# A minibinder for CheW, change by change

The target is the chemotaxis protein CheW from Cyanobacteriota.

Target sequence: MKSALIKSKVNGSKQLHQEAANSLKVVMFEMGDVKLALPIYNVAKVLRKTAIYGSGLHGVGIAHLGDREVTVVDLHQRLFQASSIKDPAKNSYLMVVKNRQDELFGIPVAVVPTLMEIALSYVRVLPDSYRNADIFGFATHVAVIPAMETSTTIFLLDVDQLLANSK

Starting minibinder: SDEEFKEYMISQGASESTADRRIAKYKSFVAEHGPITQENFDEAWDRFEEVVEEDGGFEEDDPNFFWIYYQLAVN

Predicted complex (target, then binder):
């Protein structure tokens, strides 16, 4: 560990994030074969079987949480061109997420999300070509986590990109 | 862990006494219901909602923290 610390001093044209924090707590969930995550501070709550109104055709819907309406982003539709809102097996849970302004929106998911901690050393910025693809326009970073046989890839979403596309 | 769940609730604006009350309620539920697993998660959530409704012991949003309890306090 200590022998690698001198490499953290970056020459002027490259900046590595040498912050004090070593890891990031995230809420991880799957859609199809894709693993996705959001920082836990962006997740306000997880609900079950919440009615979602509107068309899956636009990738956007509305849920009623008490007296409020919350925009629902059909992320499955955006990733795979197939709505999850019409299939109860694919929208068993609703993640309610918030941006830095505490604006709330929902993301339907099929399986209960899990909490995990990701070492920052595994986190990389996605290449510009990858970020410009329609499917992954909402992810800014990726975590490549070593495993015994192969690495696990988790795409780290930017909640502000998700909401900006939904308006 | 209970400590992680408590820290999360306080970070979301709960008082320490509210957080302690919620922890006690969830632990009592787990003692009666048994371990919460991915297989029984929905059944456990249904039962927890019934307990909260019958007892009147939690705020309106208390069932919405069941997932977080599962992740931070129990598993």
């Amino acid at each position: 560990m200590k022998s690698a610390l001198i490499k953290s001093k970056v020459n002027g044209s490259k900046q590595l994030h040498q912050e004090a924090a070593n890891s990031l707590k995230v809420v991880m969930f799957e859609m199809g074969d894709v693993k996705l995550a959001l920082p836990i501070y962006n997740v306000a709550k997880v609900l079950r079987k919440t009615a979602i109104y509107g068309s899956g055709l636009h990738g956007v819907g509305i849920a009623h949480l008490g007296d409020r309406e919350v925009t629902v982003v059909d992320l499955h539709q955006r990733l795979f061109q197939a709505s999850s809102i019409k299939d109860p097996a694919k929208n068993s849970y609703l993640m309610v997420v918030k941006n830095r302004q505490d604006e709330l929106f929902g993301i339907p998911v099929a399986v209960v999300p899990t909490l995990m901690e990701i070492a920052l050393s595994y986190v990389r910025v996605l290449p510009d070509s990858y970020r410009n693809a329609d499917i992954f326009g909402f992810a800014t970073h990726v975590a490549v986590i070593p495993a015994m046989e192969t690495s696990t890839t988790i795409f780290l979403l930017d909640v502000d990109q998700l909401l900006a596309n939904s308006k | 862990s209970d400590e992680e769940f408590k820290e999360y609730m306080i970070s979301q604006g709960a008082s320490e006494s509210t957080a302690d009350r919620r922890i006690a309620k969830y632990k009592s539920f787990v003692a009666e219901h048994g371990p919460i697993t991915q297989e029984n998660f929905d059944e456990a959530w249904d039962r927890f909602e019934e307990v909260v409704e019958e007892d009147g012991g939690f705020e309106e949003d208390d069932p919405n923290f069941f997932w977080i309890y599962y992740q931070l306090a129990v598993n």

All structures and shifts in binding described here are computed predictions, not measurements.

## Candidate 1

For Q to N at position 12, the predicted call is no difference. In the binder's first helix, the shorter amide still hydrogen bonds to target K98. Elsewhere, binder D61 loses its salt bridge to target K45, and binder W67 leaves target V112. We keep the starting design.

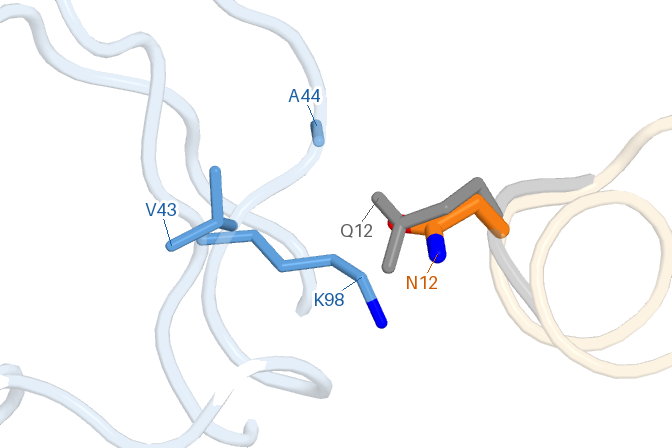
Q to N at position 12 near target V43, A44 and K98, with the old side chain gray, the new one orange and target residues blue. The close-ups each come from a single predicted structure, whose polar contacts are dashed; the discussion ignores those that don't recur across predictions.

## Candidate 2

Set against the best design so far, D to L at position 42 with N to Y at position 64 gives inferior predicted binding. Binder D42, in helix 3, engages target R48 and Y93, while binder N64, in helix 4, rests against target K45 and L47. The candidate cannot be placed reliably, and we drop it without separating the two effects.

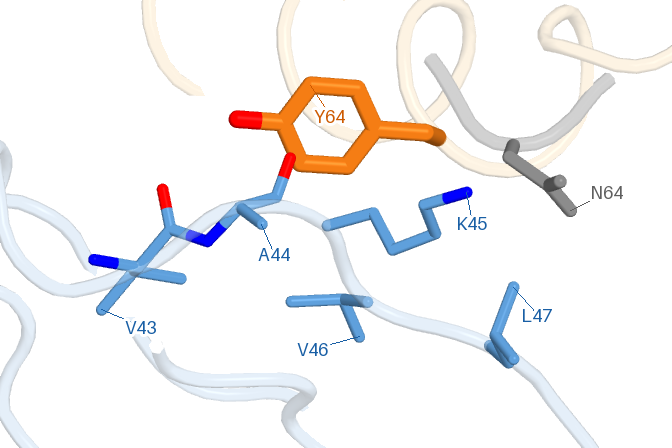
N to Y at position 64, overlaid on the earlier pose beside target K45 and L47.

## Candidate 3

The modelled effect of D to S at position 42 is reduced binding. The aspartate makes a salt bridge and a backbone hydrogen bond with target R48, plus a hydrogen bond to target Y93. The new pose is uncertain, but serine probably lacks the charge and reach for this arrangement. Binder D42 stays.

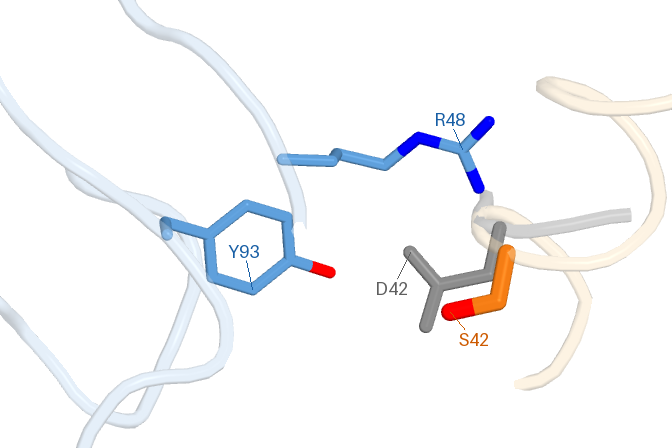
D to S at position 42, overlaid on the earlier pose beside target R48 and Y93.

## Candidate 4

Carrying W to T at position 45, the binder is expected to attach about as firmly. This helix 3 tryptophan lies across target L47, R48 and Y93, whereas threonine reaches only R48. The pose shifts, and binder D42 and D61 lose their salt bridges. The contacts do not explain why this costs so little; without a gain, we keep tryptophan.

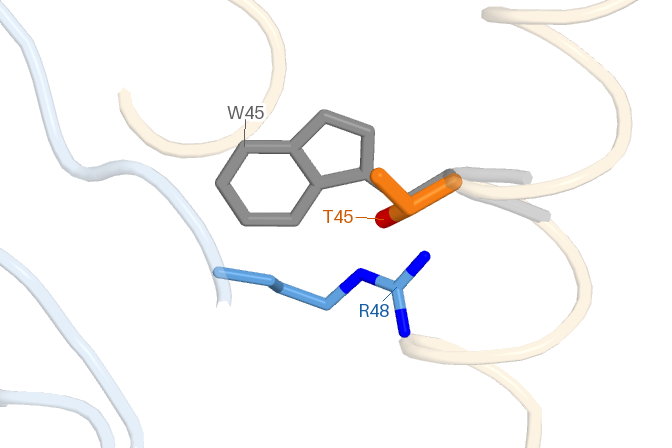
W to T at position 45 beside target R48, with the old binder overlaid on the new pose.

## Candidate 5

With W to Q at position 45 and L to M at position 72, predicted binding holds steady. Binder L72, in helix 4, originally leans on target L115. The ring at binder position 45 again looks dispensable, though there is no dependable pose to inspect. Neither change is kept.

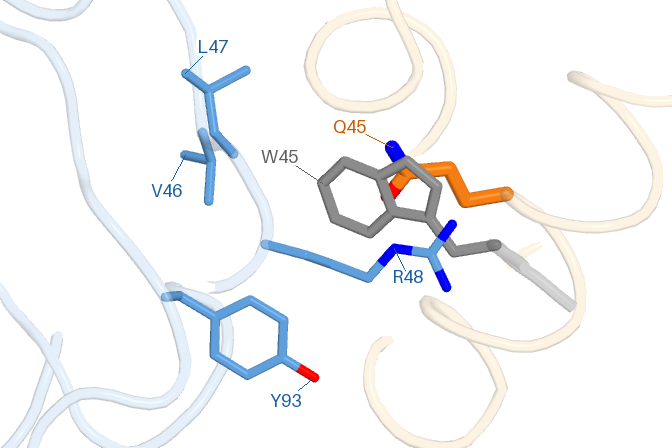
W to Q at position 45, with target V46, L47, R48 and Y93.

## Candidate 6

For Y to F at position 8, the predicted call is better. In helix 1, the tyrosine packs against target I40 and hydrogen bonds to the backbone of target V43 and A44. Phenylalanine retains only the packing, and contacts with target K45 and V112 lapse elsewhere. These losses do not explain the gain; perhaps burying the hydroxyl costs more than its bonds repay. We carry binder F8 forward.

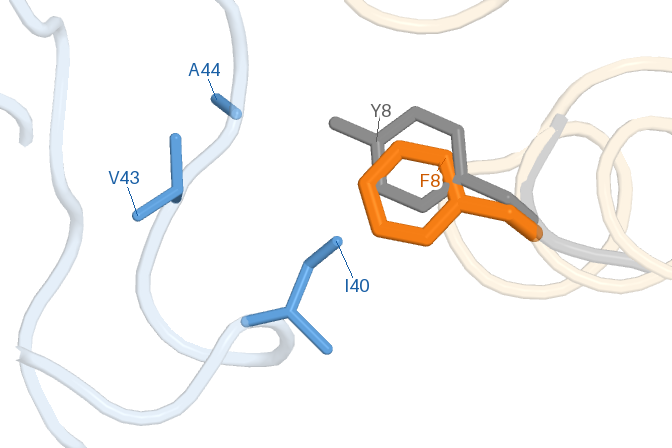
Y to F at position 8 beside target I40, V43 and A44, with the old binder overlaid on the new pose.

## Candidate 7

Compared with the best design so far, F to I at position 5 is computed to bind less well. Binder F5 has no persistent target contact, and the new placement is unreliable. The ring may support the binder's own fold around helix 1, though that is only an inference. It stays.

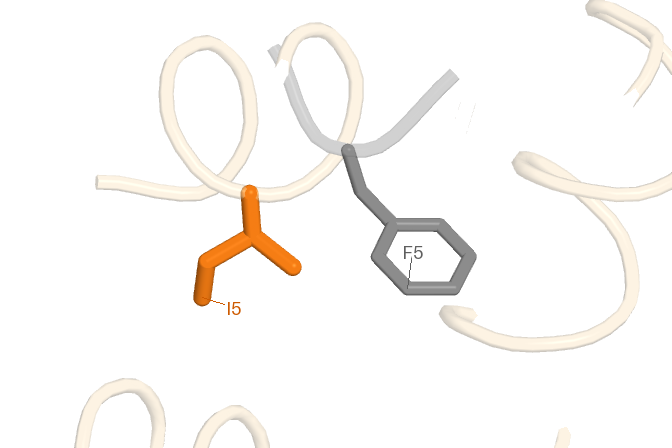
F to I at position 5, with no target residue close enough to draw.

## Candidate 8

The predicted effect of W to L at position 67 is greatly reduced binding. From helix 4, the tryptophan nestles against target V27, V46, P113 and T114 and hydrogen bonds to the P113 backbone. Leucine gives no trustworthy pose, plausibly because it offers less surface and no side-chain donor. We retain binder W67.

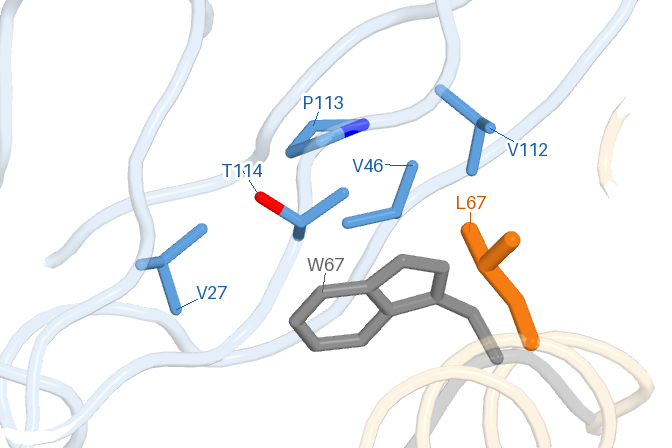
W to L at position 67, with target V27, V46, P113 and T114.

## Candidate 9

Carrying E to H at position 7 and D to Y at position 42, the binder is expected to attach far less firmly. Binder E7 has no regular partner on the target, while tyrosine removes the charge facing target R48. That makes position 42 the likelier culprit, but the pose is unresolved and neither change is isolated. Both are dropped.

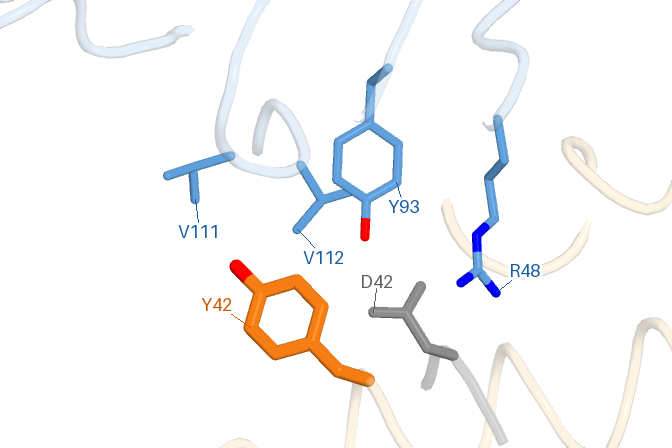
D to Y at position 42, with target R48, Y93, V111 and V112.

## Candidate 10

With Q to W at position 71, predicted binding weakens. This helix 4 glutamine lies against target T114 and L115 and hydrogen bonds to the L115 backbone. A bulky indole may not fit that geometry, although its placement is uncertain. Glutamine stays.

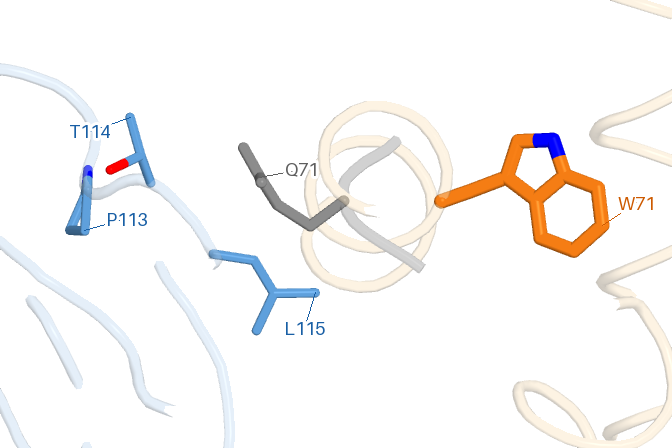
Q to W at position 71, with target P113, T114 and L115.

## Candidate 11

For N to D at position 64, the predicted call is far better. In the best design so far, the asparagine packs only against target L47. Aspartate keeps that contact and adds packing and a salt bridge with target K45. Since the two side chains are nearly the same shape, charge is the likely explanation. Binder D64 joins F8 in the design we carry forward.

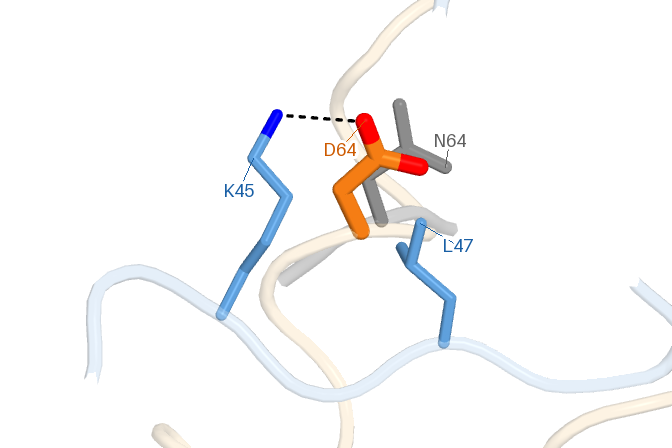
N to D at position 64, with target K45 and L47.

## Candidate 12

Set against the best design so far, Q to F at position 71 gives far inferior predicted binding. No reliable pose emerges, but the phenyl ring cannot replace glutamine's hydrogen bond to the backbone of target L115. Both aromatics fare poorly here, suggesting a preference for a slim polar side chain. We keep binder Q71.

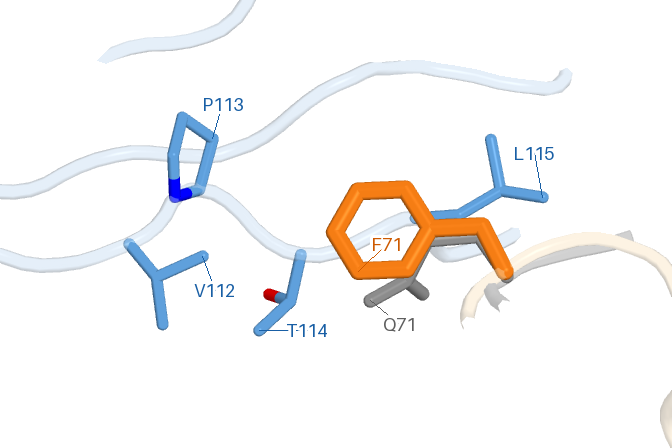
Q to F at position 71, overlaid on the earlier pose beside target P113, T114 and L115.

## Candidate 13

The modelled effect of L to Y at position 72 is sharply reduced binding. Leucine now only grazes target I40 and L115, and tyrosine finds no lasting contact. The pose shifts, bringing binder F41 against target V112. The larger ring may disturb how helix 4 sits, and we discard it.

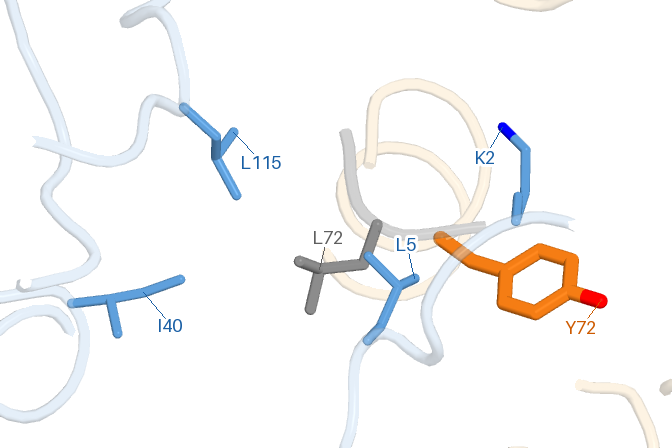
L to Y at position 72, with target K2, L5, I40 and L115.

## Candidate 14

Carrying D to I at position 64 and I to Q at position 68, the binder is expected to hold far less firmly. Binder I64 still packs against target K45 and L47 but cannot form the salt bridge. Binder Q68 hydrogen bonds to the backbone of target A44, which isoleucine only brushed.

Elsewhere, binder E49 gains a salt bridge to target K49, while binder Q12 and W67 lose target K98 and T114 respectively. The missing charge is a plausible cause, but the changes are confounded. Neither is kept.

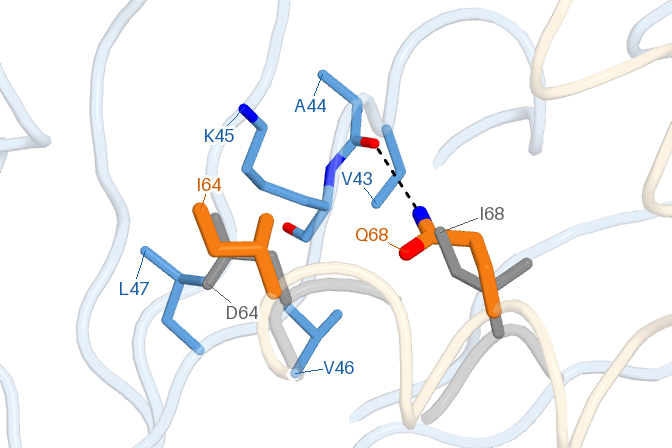
D to I at position 64 and I to Q at position 68, with target A44, K45 and L47.

## Candidate 15

With Q to N at position 12 and F to M at position 41, predicted binding improves. Asparagine preserves the hydrogen bond to target K98. In helix 3, flexible methionine settles against target V112, which phenylalanine only skimmed, and binder F8 gains contact with target A44. The asparagine alone was neutral in an earlier background, which hints at methionine without isolating it. Both go forward.

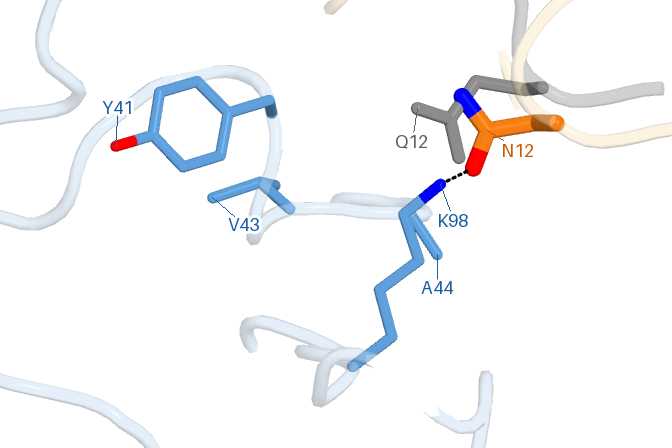
Q to N at position 12, with target Y41, V43, A44 and K98.

## Candidate 16

For D to Q at position 42, the predicted call is far worse. Glutamine can hydrogen bond but cannot reproduce the salt bridge to target R48, and the complex has no convincing pose. Polarity alone seems insufficient, so aspartate stays.

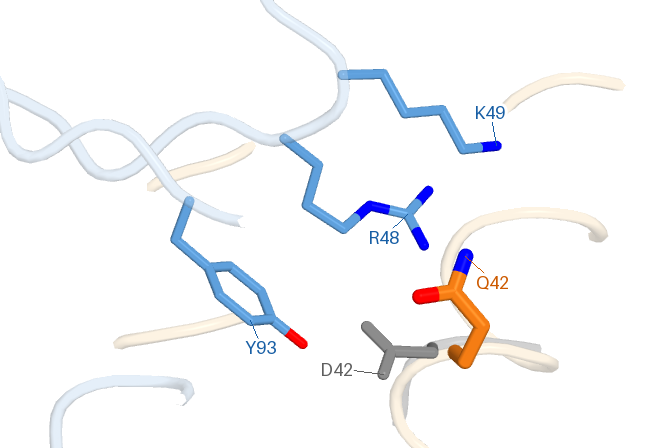
D to Q at position 42, overlaid on the earlier pose beside target R48, K49 and Y93.

## Candidate 17

Against the best design so far, S to E at position 11 with W to M at position 67 gives much poorer predicted binding. Binder S11 only brushes target K98, whereas W67 supplies broad packing and a hydrogen bond to target P113. Losing the indole is the likelier cause, given the leucine result, but the pose is uncertain and glutamate may contribute. We keep neither.

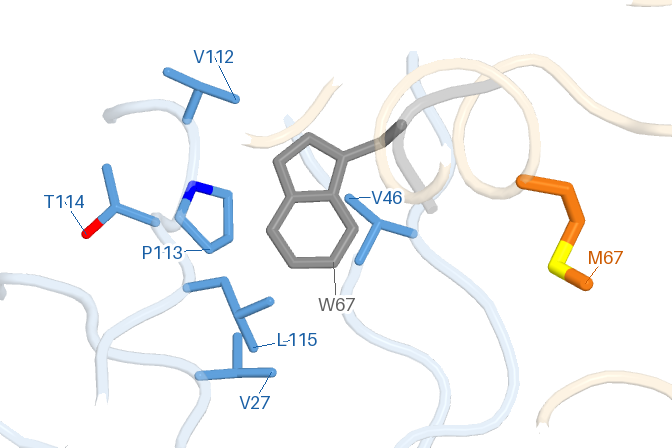
W to M at position 67, overlaid on the earlier pose beside target V27, V46, P113 and T114.

## The best design and what CheW wants

Candidate 15 is the best overall, with a confidently modelled interface and far better predicted binding than the start. It carries Y to F at position 8, Q to N at position 12, F to M at position 41 and N to D at position 64.

Final sequence: SDEEFKEFMISNGASESTADRRIAKYKSFVAEHGPITQENMDEAWDRFEEVVEEDGGFEEDDPDFFWIYYQLAVN

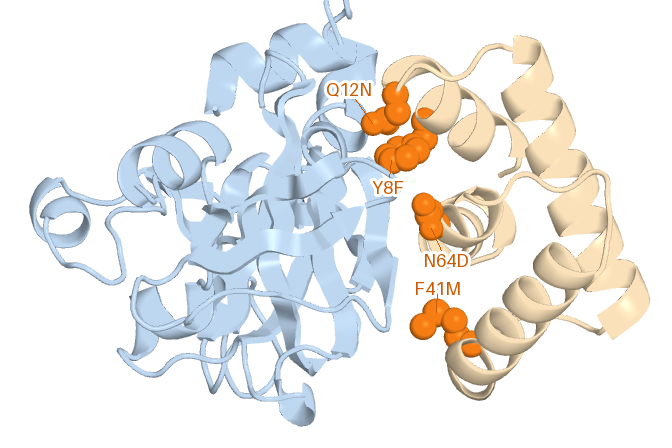
The final complex, with the target pale blue, the binder pale orange and side chains that differ from the start as orange spheres.

The predictions favor acidic side chains facing CheW's basic residues, above all binder D64 against target K45 and binder D42 against target R48. Binder E4, D46 and E49 add further salt bridges, although their importance is untested.

Along target P113 to L115, the predictions favor side chains that both pack and hydrogen bond to the backbone: tryptophan at binder position 67 and glutamine at 71. They also prefer phenylalanine to tyrosine at 8, against target I40, and support methionine at 41, against target V112, together with asparagine at 12. Binder position 45 appears tolerant.

The changes they disfavor in the binder are neutral replacements for D42, smaller aliphatic side chains at 67, aromatics at 71, tyrosine at 72 and isoleucine at 5. Those last two show that a residue with little target contact is not necessarily free to change.